Engineer: The target is a probable acetyltransferase from bacteria.

Target sequence: MSEWQDIELRPLHPLDETALSGVIRAALVEFGADRPGFAWQDPELDAMSKTYAAPGWIYYVAVEGGNVVGGAGIGPLIGVEATCELQKMYLAPSARGKGVGWRLMGSLLEQARVLGYRCVYLETLSGMAAAQRLYWAWGFLKIEQPLGQTGHGGCDCWFLKELHGPGVSG

Starting minibinder: MTYEELFMAAARLLVKTYTMAKAQNDKEILDILGPIYKDVIMDDNIPYEQLEKDYKQLQEIHAYLEKRAAQ

A model of the two together, with the target as the first chain:
Amino acid sequence: MSEWQDIELRPLHPLDETALSGVIRAALVEFGADRPGFAWQDPELDAMSKTYAAPGWIYYVAVEGGNVVGGAGIGPLIGVEATCELQKMYLAPSARGKGVGWRLMGSLLEQARVLGYRCVYLETLSGMAAAQRLYWAWGFLKIEQPLGQTGHGGCDCWFLKELHGPGVSG
Amino acid sequence: MTYEELFMAAARLLVKTYTMAKAQNDKEILDILGPIYKDVIMDDNIPYEQLEKDYKQLQEIHAYLEKRAAQ
Repeated sequence: MSEWQDIELRPLHPLDETALSGVIRAALVEFGADRPGFAWQDPELDAMSKTYAAPGWIYYVAVEGGNVVGGAGIGPLIGVEATCELQKMYLAPSARGKGVGWRLMGSLLEQARVLGYRCVYLETLSGMAAAQRLYWAWGFLKIEQPLGQTGHGGCDCWFLKELHGPGVSG
Repeated sequence: MTYEELFMAAARLLVKTYTMAKAQNDKEILDILGPIYKDVIMDDNIPYEQLEKDYKQLQEIHAYLEKRAAQ
């Protein structure tokens, strides 16, 4: 049996908030982003269910054996019409390498179309080869400069995917 | 086909095949795709011969799902 399907993906629920923020903060510590100027102490992490309940926002959590082990979401990219940003993709170490990021991407791109976005934007770091292969597979193209106002200026790679109309795969 | 061309073809076909299997709720096919995902996306050092084998397997699975969806 493949590990690929062991982890459940579902929309964020208010009862997940504490567990999810804990996973995100632990990942930020691991990455070395637990300093001023990063999202480490961001009160946003304590109110994610409210943020992602707004129209045009959605967050999926990954659940393993009843425990939240990560997630990812989308929300409007400020300053760019009809474009969402893929946000807060984090996984606990136990959930990595199991295709969860791939499955989250598939679900979020589907929801971006349902929510009426024409494009999906993401920012990342240039040293993440497997992540970049995943983005290329899902039809993201590297762009030469950032778009919009994300509030986070630490990334050095930017990707954009144009969405096709509803019901078109590929 | 170069290694890079084969990789891009396999990666695109994997997305199409995964999306179709998910839409058809085919859990057995989704299980088969897991090892292929690891080869194509996660393994930096996959040999050309194995990647080619994965691509051929994806072609067969995708054709099967397309025929089933058309019925």

Analyst: All the structures and binding outcomes here are computed predictions, with no affinity measurements behind them.

Engineer: What does M42→E in the binder's second helix do?

Analyst: It is expected to help. Methionine only grazes the target's G97, A130 and R133, while glutamate settles against G97. A polar side chain may suit this lightly buried spot, though no salt bridge appears. This becomes the best design so far.

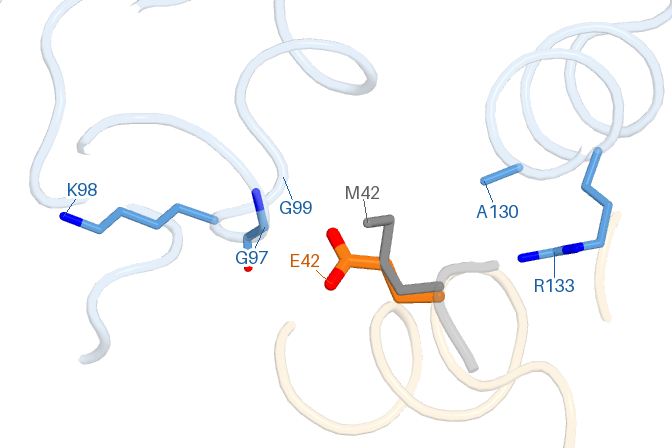
M42→E near target G97, A130 and R133, with the old side chain gray, the new one orange and target residues blue. The close-ups each come from a single predicted structure, whose polar contacts are dashed; the text follows the consensus of the predictions, so the two can differ.

Engineer: Building on that, how about K27→R/E42→W, both in the second helix?

Analyst: Predicted binding stays about level, so neither is kept. Tryptophan spreads across the target's R96, G97 and A130 and adds a backbone hydrogen bond with R133. Position 27, however, loses its backbone hydrogen bond with target Q5. The gains and losses may cancel.

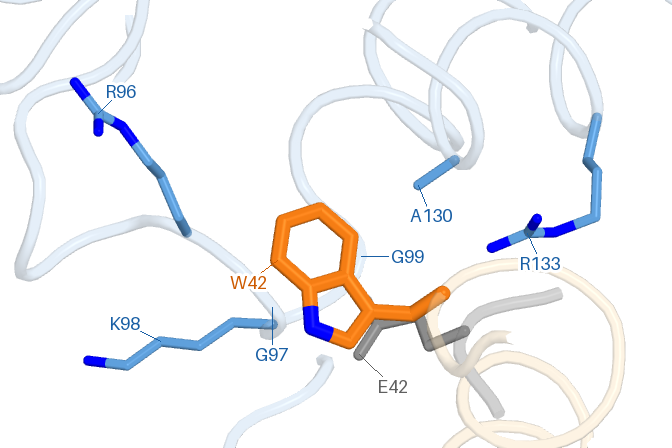
E42→W with target R96, G97, A130 and R133.

Engineer: And Y37→T, in the same helix?

Analyst: That should hurt. Tyrosine lies against the target's W4, G99 and W102. Threonine still meets the tryptophans but no longer reaches G99, and binder L30 loses its backbone hydrogen bond with target W4. The short side chain probably underfills this aromatic patch, and Y37 stays.

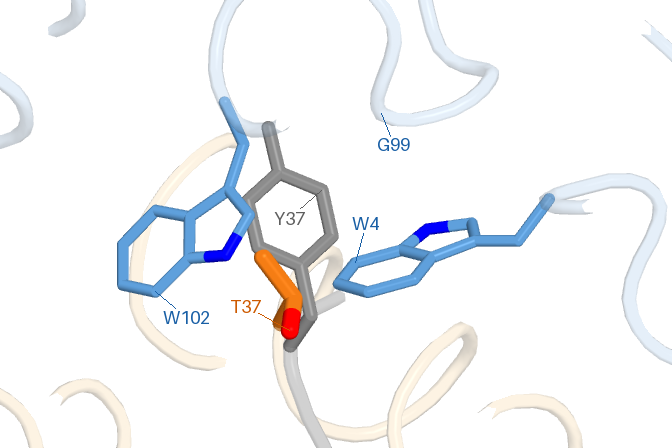
Y37→T with target W4, G99 and W102.

Engineer: What about L30→M/Y37→W?

Analyst: The pair is expected to hurt badly and is dropped. Methionine keeps leucine's contacts with target W4 and Q5. Tryptophan extends to target G97 and K98, while binder E42 loses G97 and binder Y18 loses target R103. The larger ring may crowd the site, but the two substitutions can't be judged separately.

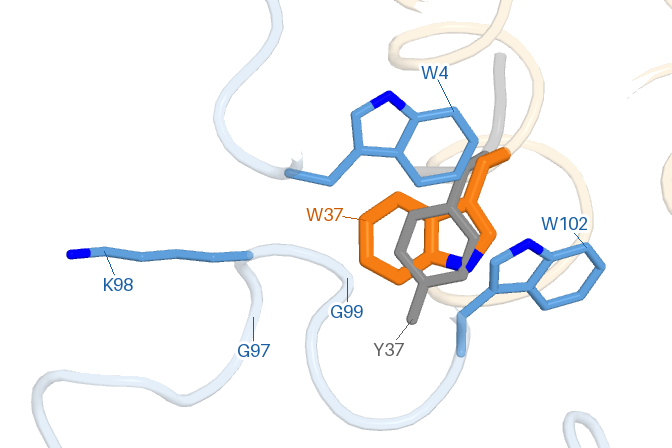
Y37→W with target W4, G97, K98, G99 and W102.

Engineer: In the first helix, what happens with Y18→F?

Analyst: Predicted binding suffers greatly, so tyrosine stays. Both rings touch the target's W4, W102, R103 and W138, and the contacts leave the result unexplained. The missing hydroxyl suggests that a polar group on the ring matters, although no hydrogen bond to the target is modelled for it.

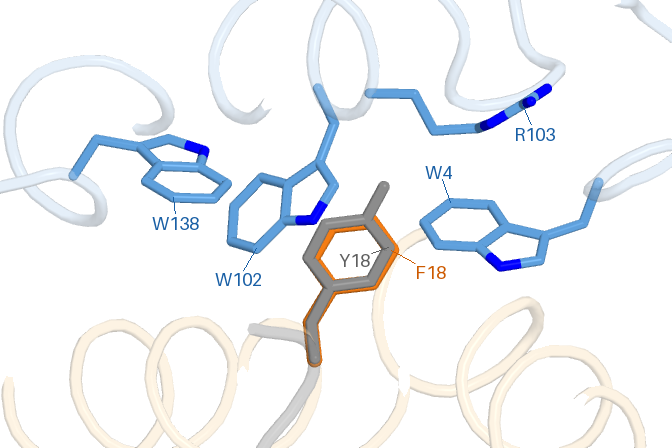
Y18→F with target W4, W102, R103 and W138.

Engineer: And L14→K, one turn earlier?

Analyst: It is expected to hurt severely. Leucine rests on target W102, whereas with lysine the binder can't be placed reliably on the target. Burying a charge in a hydrophobic contact is a plausible cause. Leucine is retained.

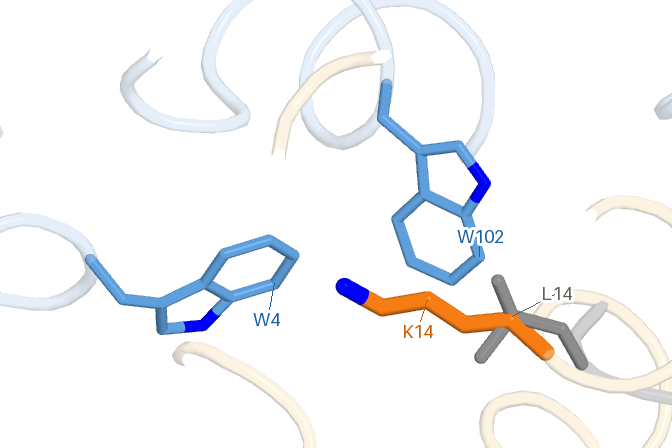
L14→K with target W4 and W102.

Engineer: Back in the second helix, what does G34→F do?

Analyst: The prediction is that it helps. Glycine hardly reaches target W4, but phenylalanine lies against S2, E3, W4 and K98. Binder L33 also comes into contact with W4, though binder Y18 loses target R103. The ring seems to fill vacant space beside the target's N-terminus. The best design so far now carries E42 and F34.

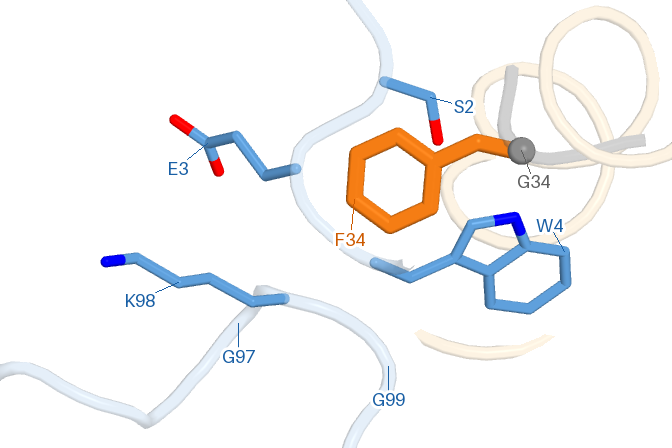
G34→F with target S2, E3, W4 and K98.

Engineer: How does F34→I compare?

Analyst: It should hurt a great deal. Isoleucine keeps the target's S2, E3 and W4 but misses K98, and binder K27 loses its backbone hydrogen bond with target Q5. A new salt bridge from binder K38 to target E3 doesn't compensate. A branched side chain probably can't cover the same surface as a flat ring, so F34 remains.

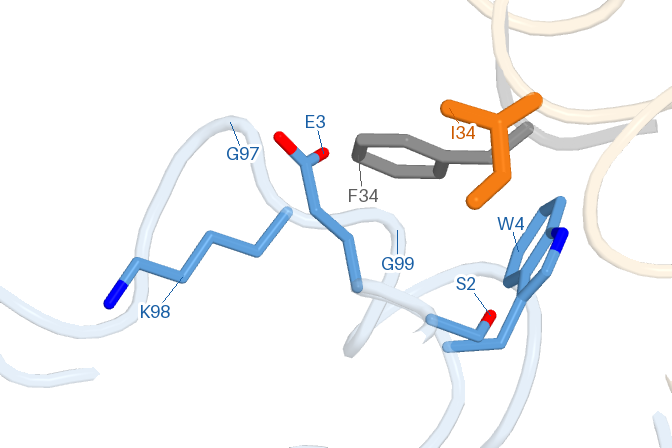
F34→I with target S2, E3, W4 and K98.

Engineer: What about Y18→W?

Analyst: Little change is expected, and tyrosine is kept. Tryptophan meets the same target residues, W4, W102 and W138, while binder L33 slips off W4. Like tyrosine, and unlike phenylalanine, it has a hydrogen bond donor on its ring, which could be why it is tolerated.

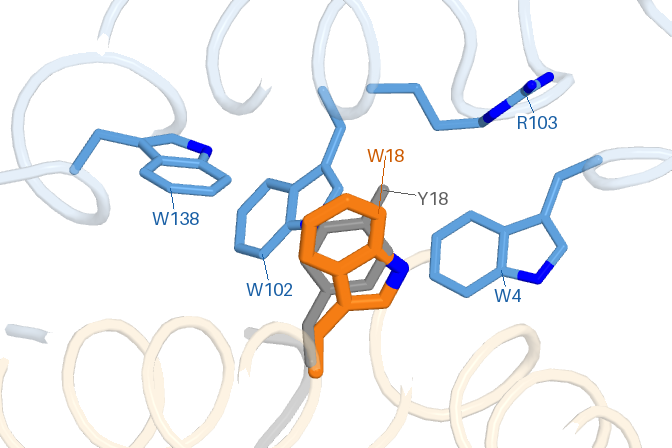
Y18→W with target W4, W102 and W138.

Engineer: And F34→L?

Analyst: This one is predicted to hurt. Leucine holds on to target W4 but gives up S2, E3 and K98, and binder D31 loses its hydrogen bond to target Q5. Hydrophobic character alone appears insufficient without the ring's reach, so phenylalanine stays.

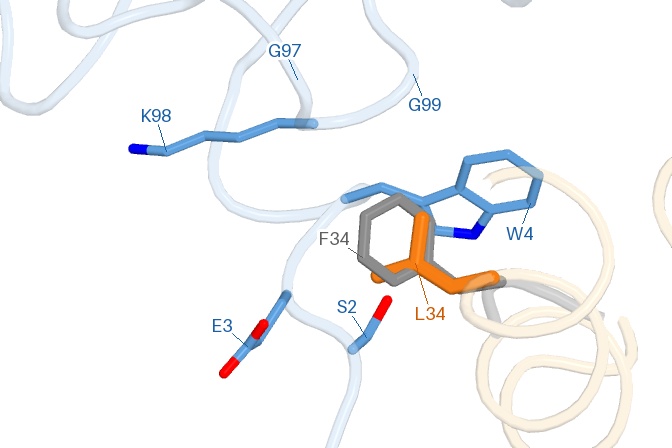
F34→L with target S2, E3, W4 and K98.

Engineer: What comes of M8→Q/K27→R, one in each helix?

Analyst: Together they make no real difference to predicted binding. Glutamine rests on target W136 as methionine does. Arginine keeps lysine's contacts with target Q5 and adds a further hydrogen bond to it, without apparent benefit. Both positions seem to allow some variation, and neither substitution is adopted.

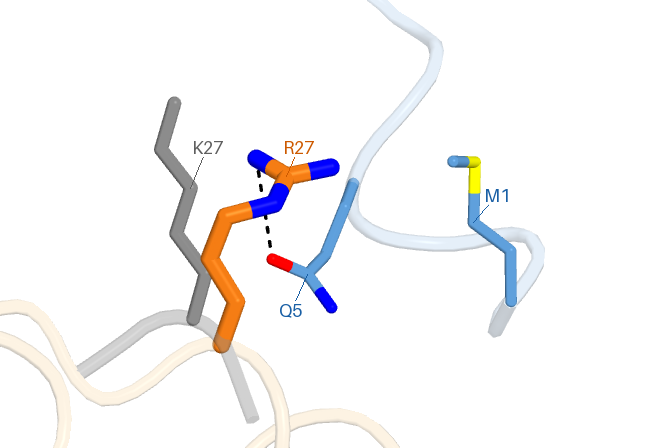
K27→R with target M1 and Q5.

Engineer: How does L30→Y fare?

Analyst: It is expected to hurt, so leucine stays. Either residue makes a backbone hydrogen bond with target W4 and leans on Q5. The ring brings no new contact, and the contacts don't reveal why it does worse.

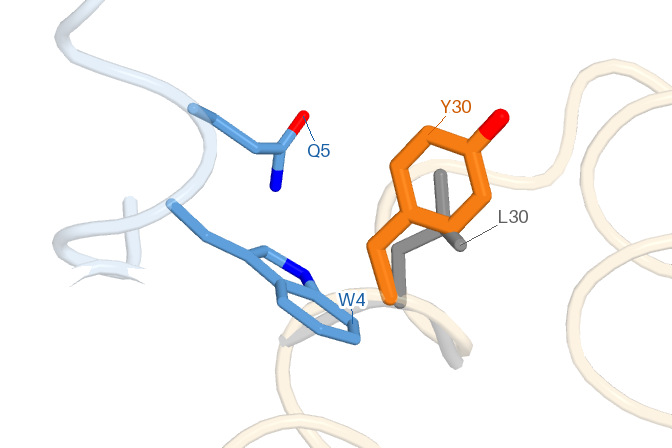
L30→Y with target W4 and Q5.

Engineer: And L14→W?

Analyst: Predicted binding takes a heavy loss. As with lysine, no trustworthy arrangement of the complex emerges. Since both a charged residue and a bulky aromatic one fare poorly, the spot against target W102 probably needs a hydrophobic side chain of about leucine's size. L14 remains.

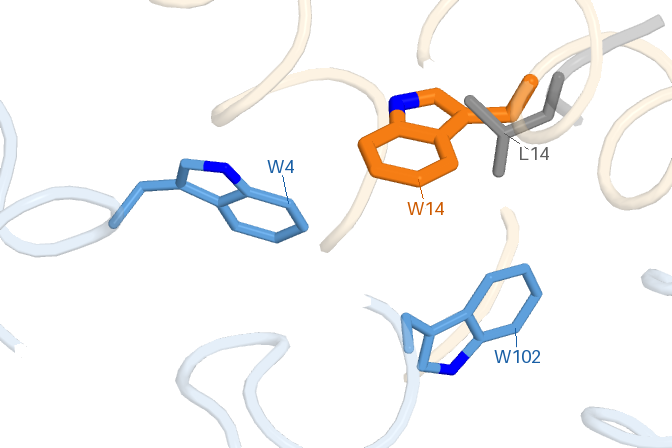
L14→W with target W4 and W102.

Engineer: What does F34→E do?

Analyst: It should hurt considerably. Glutamate hydrogen bonds to target S2 and to the backbone of E3 and W4, but loses K98 and sits close to E3's negative charge. Binder K38 gains a salt bridge with E3 while losing its hydrogen bond to target G97. Repulsion and lost ring packing probably outweigh the new bonds, and F34 is kept.

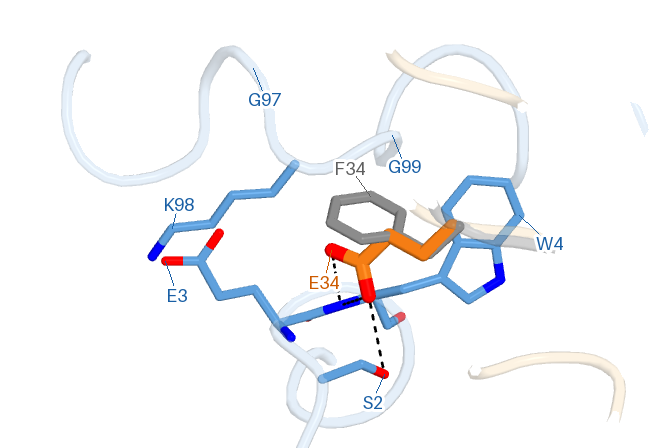
F34→E with target S2, E3, W4 and K98.

Engineer: In the first helix, how about F7→R/V15→A?

Analyst: That combination is expected to help. Arginine gives up phenylalanine's contact with target W136 and stays against R133, despite their like charges. Alanine keeps valine's contacts with target W102, A137 and W138, and binder M8 gains a backbone hydrogen bond with W136. The helix may sit more snugly, but neither substitution can be credited alone. Both join the best design so far.

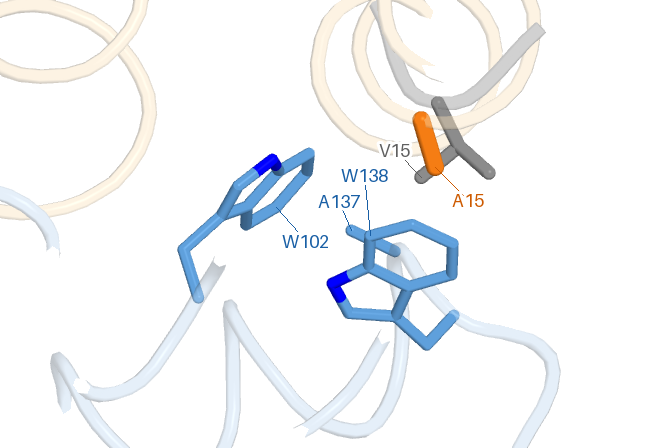
V15→A with target W102, A137 and W138.

Engineer: And from there, R7→Y/A11→F?

Analyst: The prediction is that it hurts badly, so both are discarded. Tyrosine stays against target R133 without the charge conflict. Phenylalanine touches target R133 and W136 as well as alanine's partner, A137. Yet binder M8 loses its backbone hydrogen bond with W136, and binder R12 loses its packing there. The added bulk may prop the helix away, though either substitution could be responsible.

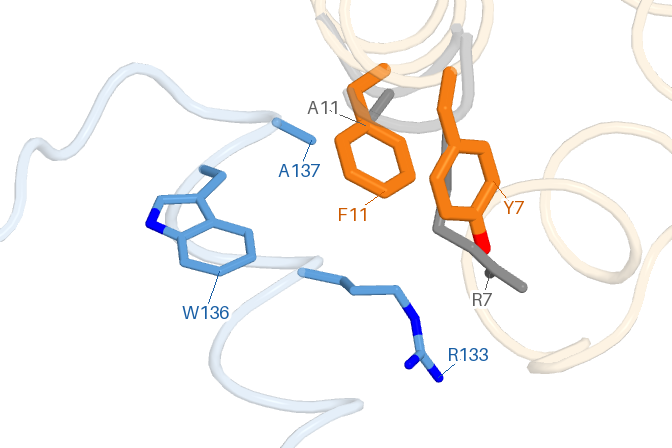
R7→Y/A11→F with target R133, W136 and A137.

Engineer: Which design comes out best overall?

Analyst: The one carrying F7→R/V15→A/G34→F/M42→E. It is predicted to bind far better than the start, with a confidently modelled interface.

Final sequence: MTYEELRMAAARLLAKTYTMAKAQNDKEILDILFPIYKDVIEDDNIPYEQLEKDYKQLQEIHAYLEKRAAQ

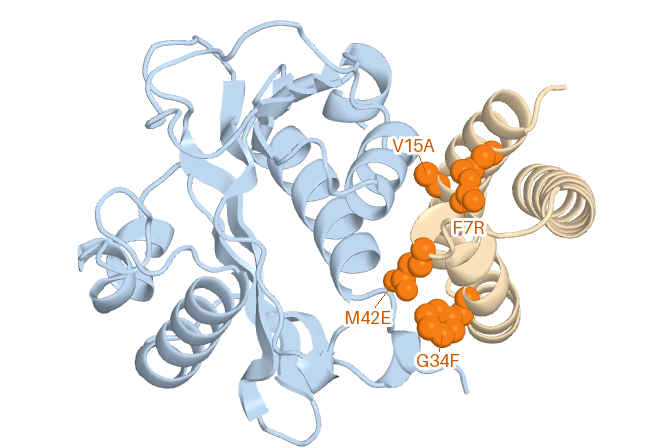
The final complex, with the target pale blue, the binder pale orange and the side chains that differ from the start as orange spheres.

Engineer: So what does this target want from a binder?

Analyst: The predictions favor close-fitting cover of its tryptophans W4, W102 and W138. On the binder's first helix, that means leucine at 14 and tyrosine or tryptophan at 18. Alanines at 11 and 15 fit beside target A137, though the evidence for small residues there comes only from paired substitutions. On the second helix, they favor leucine at 30, phenylalanine at 34 and tyrosine at 37 around target W4, with I41 against target W102 and L134.

Polar contacts surround this core in the model: binder K27 and D31 with target Q5, binder R12 with W136, and binder D44 with R133. Glutamate is preferred to methionine at binder position 42.

The predictions argue against lysine or tryptophan at 14, phenylalanine at 18, tyrosine at 30, aliphatic or acidic replacements at 34, and threonine at 37. They also discourage the bulky pairs L30→M/Y37→W and R7→Y/A11→F, where touching more of the target still comes with poorer predicted binding.